Side-chain changes in a minibinder against a DUF479 domain-containing protein

The target was a DUF479 domain-containing protein from Bacteroidota.

Target sequence: MEGPRQVEAVLGNLALGMNFLGHLYVSGEDPMVIVGNFMADGVKGRDLSGWSPKLQQGIRMHRHIDSFTDTHPLTLLGRERLRAHCGKYAGVALDLFYDHVIASQWSMLRAEPLQLFAQRMYTLLSAHSDIMPERAQHMLPYMVEHDWLNTYATIPGMGRALAGLARRSGAGDRLAGSETVLKEHLEAYTAECLAFLPLLETHLANADDPR

Starting binder sequence: MSSEERKEWMKRAVKLLAKKANEEDIKKLRKFMDIAKEYEEIAGIIILGFIFLLLRKYGINYEEVKEILKEYR

Predicted structure:
């Protein structure tokens, strides 16, 4: 069985399976940090000196999020439930399940309605598409047209997203239908995700403020 | 922070939330506390994380939250 790193490498070319809503949620309010986080999957290497300071901050934030998430006890529990169905794609499915929880529980997280938050993100990201890596430029109009950030809020919407990802990645039944695991364990995923977010935010604050 | 100190902190946090939080959010907190019983060694993480979200939602500045959360990296 391949590890999360190998699955990520296989899916990297597809710009799929991202916890888009989760990354945007924790990015704070600086527009260019948000853009940097969003586009980070298309940015290779440790040398970020070619990007502006705020874009660098967003890219580093994205990488810290992924690193913290991949090894955290709460996410490992959620991934374990997915292993039987998803195999090596369990991490990809979990990222989308967390987006479902964030969207469906949005009123716990922000006073601003999710619909307004999504519109602000689509507007901001679209305004800066020209500086993004090519894959993010090509994916973004599709994300906006199909309103991905709001679509994740329902289990049927999540099911459609997983089916689409399965087709684009070749994962087949290892991703298609996996929303049944979400439905079966919905309270556990909800509790785990909502508890995870403040821990992640605290981790990110420490990383941005080196001691 | 000892387990006893953490439990006492959580009780104080819940009392503060009871003054400001709506009934639906308090009901969710109780539900998450019940769910946390299924999580042996990390039950405290589940409850603490949800308390933090509610404190933030209701604007309660409780400085100990940040220090406690750093312990659970």
């Amino acid at each position: 069985m391949e590890g999360p790193r190998q699955v990520e490498a296989v899916l990297g070319n597809l710009a799929l399976g991202m916890n888009f809503l989760g990354h945007l949620y924790v990015s704070g309010e600086d527009p260019m940090v948000i853009v940097g986080n969003f586009m980070a999957d298309g940015v290779k290497g440790r040398d970020l000196s070619g990007w502006s300071p705020k874009l660098q901050q967003g890219i580093r934030m994205h990488r810290h999020i992924d690193s913290f998430t991949d090894t955290h006890p709460l996410t490992l529990l959620g991934r374990e439930r997915l292993r039987a169905h998803c195999g090596k794609y369990a991490g990809v499915a979990l990222d989308l399940f967390y987006d479902h929880v964030i969207a469906s529980q949005w009123s716990m997280l922000r006073a601003e309605p999710l619909q307004l938050f999504a519109q602000r993100m689509y507007t901001l990201l679209s305004a800066h598409s020209d500086i993004m890596p090519e894959r993010a430029q090509h994916m973004l109009p599709y994300m906006v047209e199909h309103d991905w950030l709001n679509t994740y809020a329902t289990i049927p919407g999540m099911g459609r997203a997983l089916a689409g990802l399965a087709r684009r990645s070749g994962a087949g039944d290892r991703l298609a239908g996996s929303e049944t695991v979400l439905k079966e364990h919905l309270e556990a995923y909800t509790a785990e995700c909502l508890a995870f977010l403040p821990l992640l935010e605290t981790h990110l604050a420490n990383a941005d403020d080196p001691r | 922070m000892s387990s006893e100190e953490r439990k006492e902190w959580m009780k104080r946090a819940v009392k503060l939330l009871a003054k400001k939080a709506n009934e639906e959010d308090i009901k969710k907190l109780r539900k998450f506390m019940d769910i946390a019983k299924e999580y042996e060694e990390i039950a405290g993480i589940i409850i603490l994380g949800f308390i933090f979200l509610l404190l933030r939602k209701y604007g309660i500045n409780y400085e100990e939250v940040k220090e406690i959360l750093k312990e659970y990296r």

All structures and outcomes described here were computed, and none was measured in an experiment.

The first candidate made two changes to the starting binder, K19E in helix 1 and E24K in helix 2. Neither original residue had a lasting contact with the target. The pair was predicted to be strongly beneficial, and this candidate became the template, the design on which further changes were made. The new side chains also stayed clear of the target. Elsewhere, binder K70 gained contact with target N206, while binder Y39 lost its hydrogen bond to target R81 and binder I46 left target L74. These shifts did not readily explain the gain.

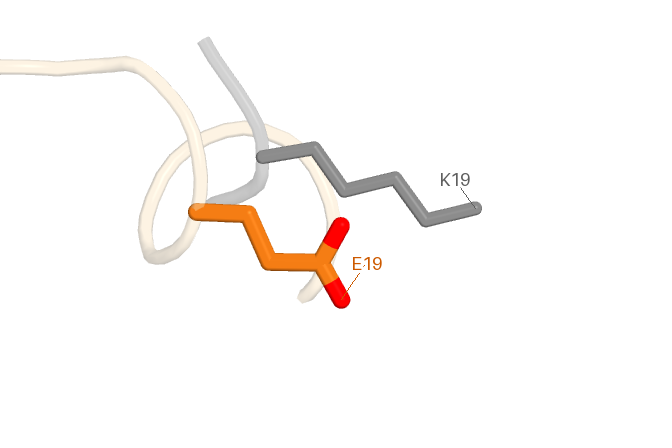
K19E is shown with the old side chain in gray and the new in orange; target residues, blue in the close-ups, are too distant to be drawn here. Each close-up shows one of several predicted models, with close polar atoms joined by dashes; a bond that most other predictions lack is treated as absent in the text.

The next candidate combined I35Y in helix 2 with F52I in helix 3. I35 had rested against target E187, and F52 against target P198. The modelled interaction became much weaker. Y35 hydrogen-bonded to target R81 and E192 and lay against A188 and A191, while I52 still reached P198. Binder Y39, however, lost its hold on E192. The new tyrosine may have displaced an existing partner, although the loss of the ring at position 52 could also have mattered.

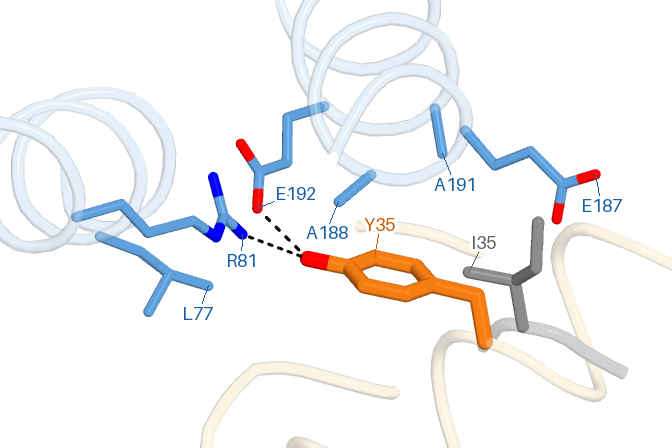
I35Y is shown with target R81, E187, A188, A191 and E192.

L69M altered a helix 4 leucine that lay against target P198 and L199. This change was predicted to be deleterious. Methionine reached the same residues, so the contacts gave no clear explanation; its more flexible chain may have been costlier to hold in place.

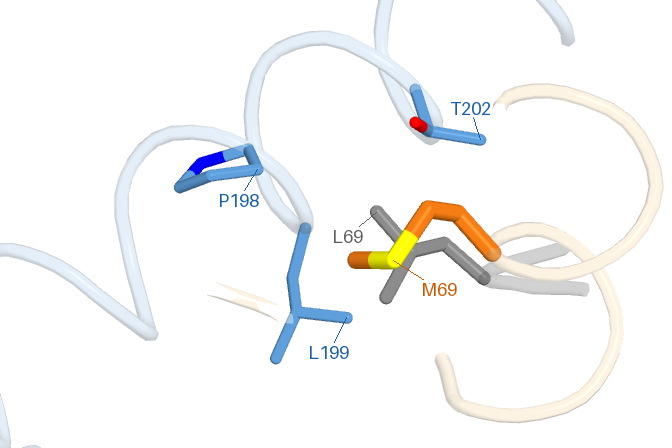
L69M is shown with target P198, L199 and T202.

F32V and K70T were then tried together. F32, in helix 2, had covered target T190, A191 and L194, and K70, in helix 4, had touched target T202 and N206. The result was a far weaker modelled interaction. V32 made no persistent target contact, and T70 formed a hydrogen bond to N206. Both side chains were shorter and gave up packing, but their separate effects could not be told apart.

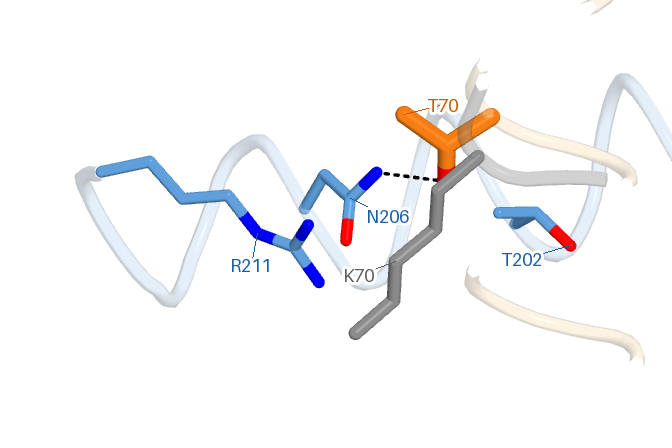
K70T is shown with target T202, N206 and R211.

F52E replaced the ring that met target P198 with an acidic side chain. The prediction was strongly deleterious. E52 still touched P198, but binder R56 lost its hydrogen bond to target Y25, and binder I45 and I46 parted from target L199 and A191, respectively. A carboxylate probably suited this nonpolar surface poorly, whereas an aromatic face can stack against proline.

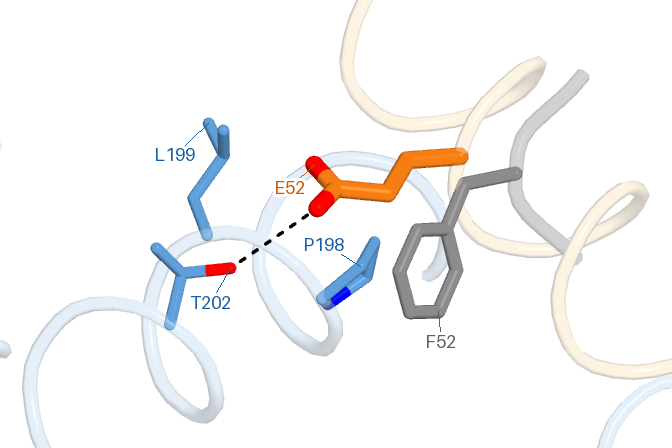
F52E is shown with target P198, L199 and T202.

Another candidate paired G49I with L69M. G49, in helix 3, had only grazed target L194, A195 and P198, while L69 had met P198 and L199. Together the changes were predicted to be highly deleterious, and the binder could no longer be placed reliably on the target. Because L69M alone had cost less, isoleucine probably added to the damage by crowding a spot where glycine let the helices approach closely.

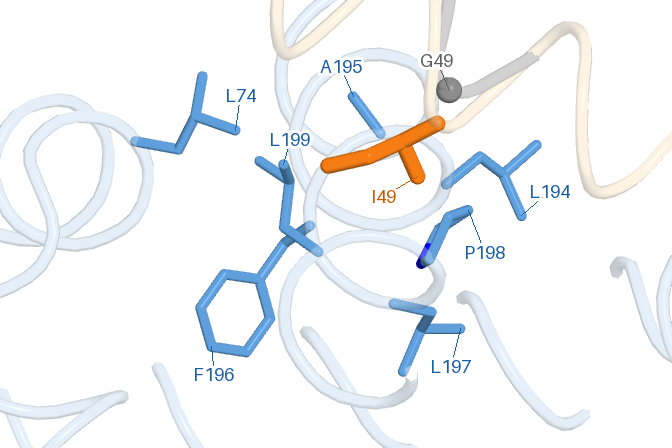
G49I is shown, with the variant laid onto the template's pose, near target L194, A195 and P198.

I35Y was next combined with Y39K, also in helix 2. In the template, I35 touched target E187, and Y39 lay against target L77 and E192 and hydrogen-bonded to the latter. The modelled interaction weakened greatly. Y35 again bonded to R81 and E192, but K39 found no regular partner, and binder K31 lost its packing against E187. The new hydrogen bonds apparently did not make up for what was lost.

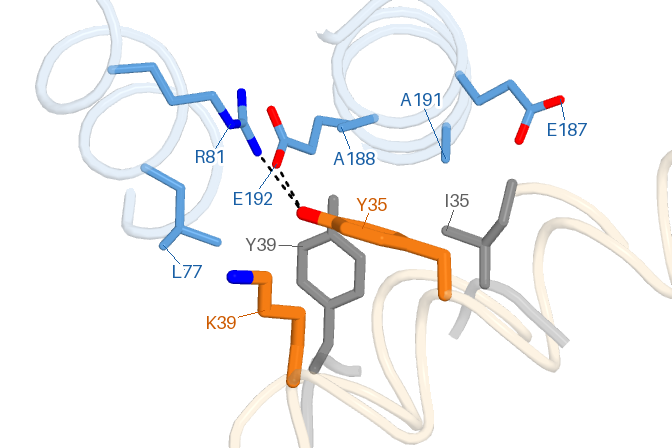
I35Y and Y39K are shown with target L77, R81, E187, A188, A191 and E192.

I46T and L53W both fell in helix 3, where I46 touched target A191 and L53 sat among target L109, L194 and P198. This combination was predicted to be severely deleterious. No dependable binding arrangement emerged, so new contacts could not be assigned. Tryptophan may have overfilled the space available to leucine, and threonine may have been too small and polar for its site.

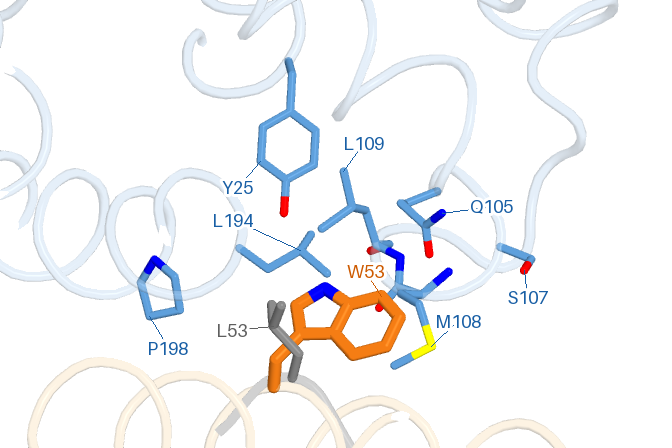
L53W is shown, with the variant laid onto the template's pose, near target M108, L109, L194 and P198.

L53Y changed only the leucine held by target L109, L194 and P198. The modelled interaction was much weaker, and the binder's position was again uncertain. A single aromatic replacement was thus enough to upset the model, suggesting that this hydrophobic recess had little room for a rigid ring.

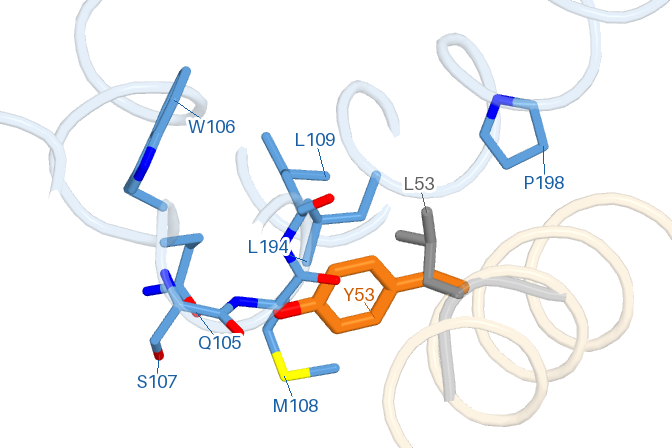
L53Y is shown, with the variant laid onto the template's pose, near target M108, L109, L194 and P198.

F50T was made at a helix 3 phenylalanine that spanned target M108 and L194. It was predicted to be strongly deleterious. Threonine merely brushed M108 and no longer reached L194. The short, polar side chain probably left much of this hydrophobic patch uncovered.

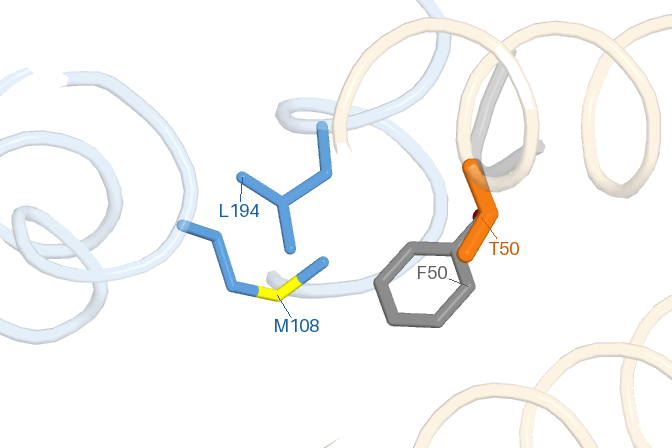
F50T is shown with target M108 and L194.

F50L with L53F exchanged the two side chains, moving the ring from the site at target M108 and L194 to the one at L109, L194 and P198. The modelled interaction weakened sharply, and no trustworthy placement was found. Since the binder's composition was unchanged, shape at each position appeared to matter more than overall hydrophobicity.

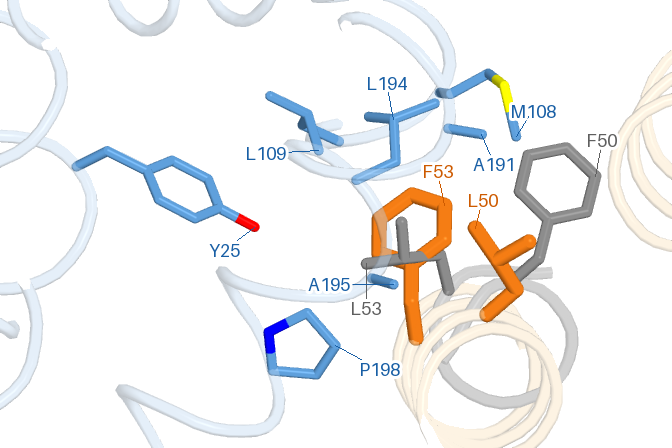
L53F and F50L are shown with target M108, L109, L194 and P198.

F32V was then paired with R73V at the binder's C-terminus. F32 had covered target T190, A191 and L194, whereas R73 had made only glancing contact with target F68 and H203. The pair was predicted to be beneficial and was carried forward as the new template. V32 again stayed off the target, but V73 settled against L199, T202 and H203. Binder I46 regained target L74, while binder L69 and K70 loosened from target P198 and N206, respectively. A compact nonpolar residue plausibly suited position 73 better than arginine, though neither change was tested alone.

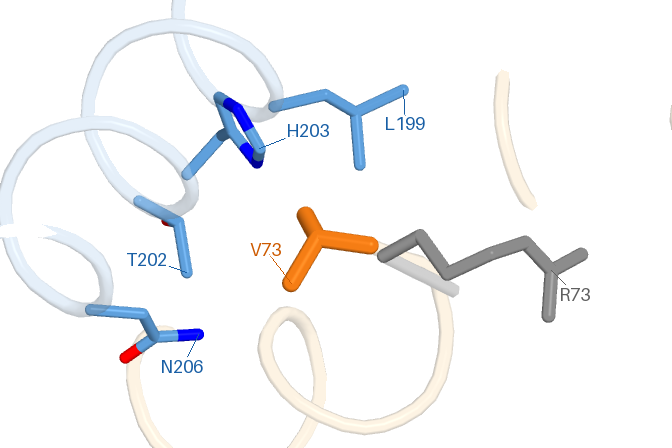
R73V is shown with target L199, T202, H203 and N206.

On this template, F50Y was combined with L69I. F50 lay across target M108 and L194, and L69 now only skimmed target P198, L199 and T202. The prediction was strongly deleterious. Y50 kept the same partners and I69 leaned on L199 and T202, while binder K70 lost T202. The contacts explained little. Possible costs were a hydroxyl in nonpolar surroundings and a beta-branched residue in helix 4.

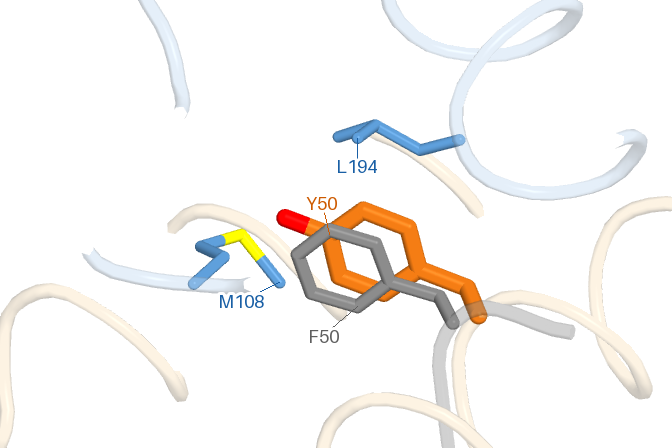
F50Y is shown with target M108 and L194.

F50K and K57R made up the next candidate. F50 had covered target M108 and L194, and K57, further along helix 3, had touched target S107 and M108. The modelled interaction became far weaker, with no reliable position for the binder. A charge on the hydrophobic patch was the likelier cause, since K57R preserved the existing charge, but the changes were not separated.

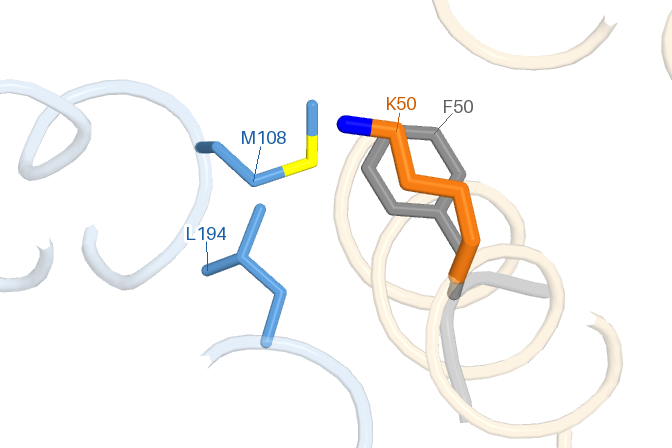
F50K is shown with target M108 and L194.

I42L altered a helix 3 residue that had been in marginal contact with target L74 and L77. The modelled interaction grew stronger, and this candidate became the template. L42 rested against target P73. Leucine branches further from the backbone than isoleucine, which may have let it reach the proline while also favoring the helix.

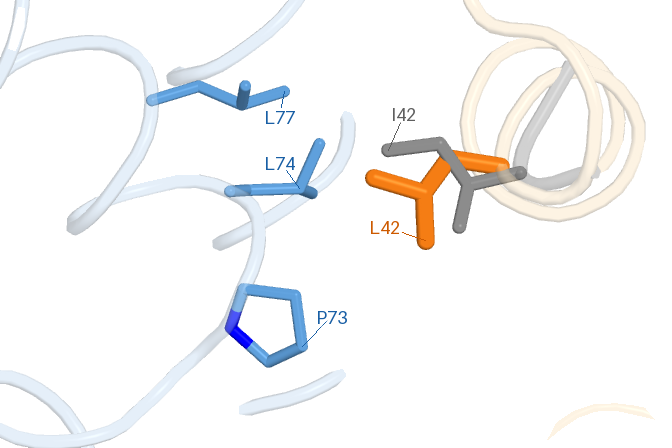
I42L is shown with target P73, L74 and L77.

K28M in helix 2 was tried with E71D in helix 4. K28 had hydrogen-bonded to target Q105, and E71 had no consistent target partner. These changes were predicted to be highly deleterious. M28 lay against target M108 and D71 remained unengaged; binder K57 gained packing against M108, while binder I46 lost target A191. The missing hydrogen bond may have been responsible, but so may aspartate's poorer tendency to form helices.

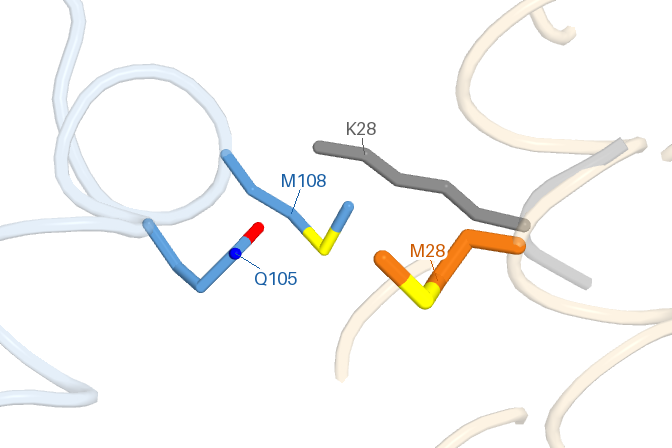
K28M is shown with target Q105 and M108.

D34R reversed the charge of a helix 2 residue that did not engage the target. It was predicted to be neutral, and the template was retained. R34 made no lasting contact either, consistent with a position outside the interface.

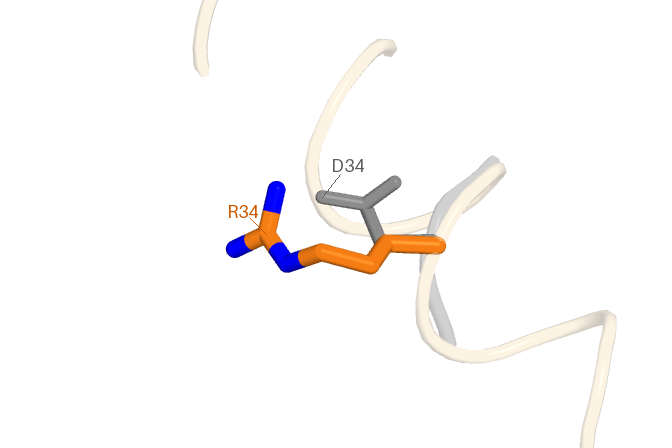
D34R is shown, with no target residue near enough to be drawn.

I45W enlarged a helix 3 residue that touched target L199. The modelled interaction became weaker. Tryptophan kept L199 and also reached target H72, P73 and L74, so the wider contact did not account for the result. The bulky ring may have fitted only with some strain.

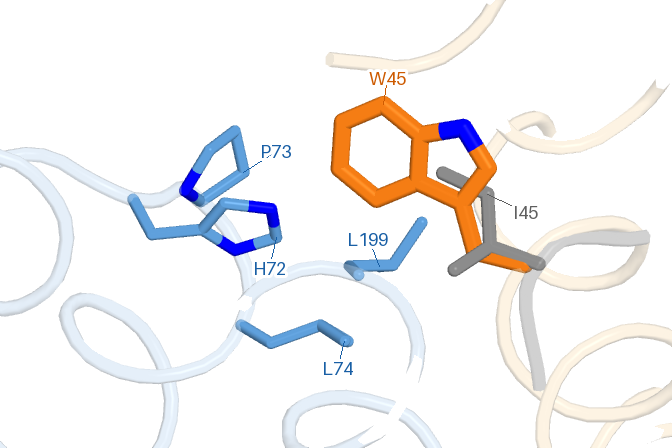
I45W is shown with target H72, P73, L74 and L199.

The best design overall was therefore the I42L candidate, which carried K19E, E24K, F32V, I42L and R73V. Its interface was modelled with confidence, and its predicted interaction was much stronger than that of the starting binder.

Final binder sequence: MSSEERKEWMKRAVKLLAEKANEKDIKKLRKVMDIAKEYEELAGIIILGFIFLLLRKYGINYEEVKEILKEYV

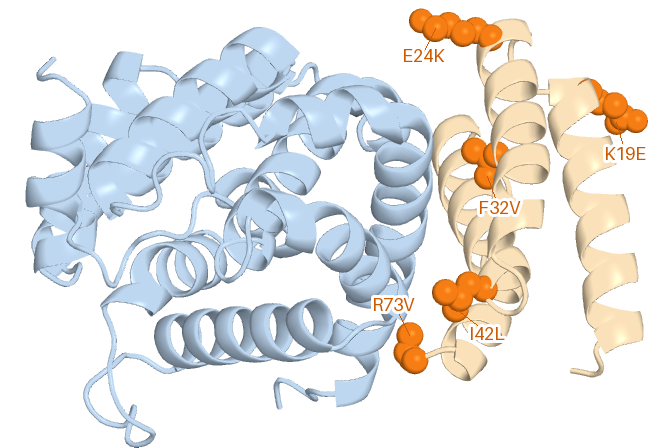
The final complex is shown with the target in pale blue, the binder in pale orange and the side chains that differ from the start as orange spheres.

Against this target, the predictions favored a closely fitted hydrophobic core on binder helix 3: phenylalanine at 50 over target M108 and L194, leucine at 53 among L109, L194 and P198, phenylalanine at 52 against P198, and probably glycine at 49. Around it they favored medium-sized aliphatic residues, with binder L42 at target P73, I45 at L199, I46 at L74 and A191, and L69 at P198. Valine at 73, against target L199, T202 and H203, was favored as part of a pair with F32V.

The best model also kept a polar rim. Binder K31 and R56 formed salt bridges with target E187 and E201, while binder K28, Y39, R56 and K57 hydrogen-bonded to target Q105, E192, Y25 and the S107 backbone, respectively. None of these residues was changed alone, so their individual worth remained uncertain.

The predictions argued against polar or charged residues in the core, aromatic rings at 53, tryptophan at 45 and methionine at 69. Candidates with added bulk at 49 or tyrosine at 35 also fared badly, though always with a second change. Extra contacts were no guarantee of a stronger modelled interaction, and the largest predicted gain came from two changes that made no lasting contact with the target.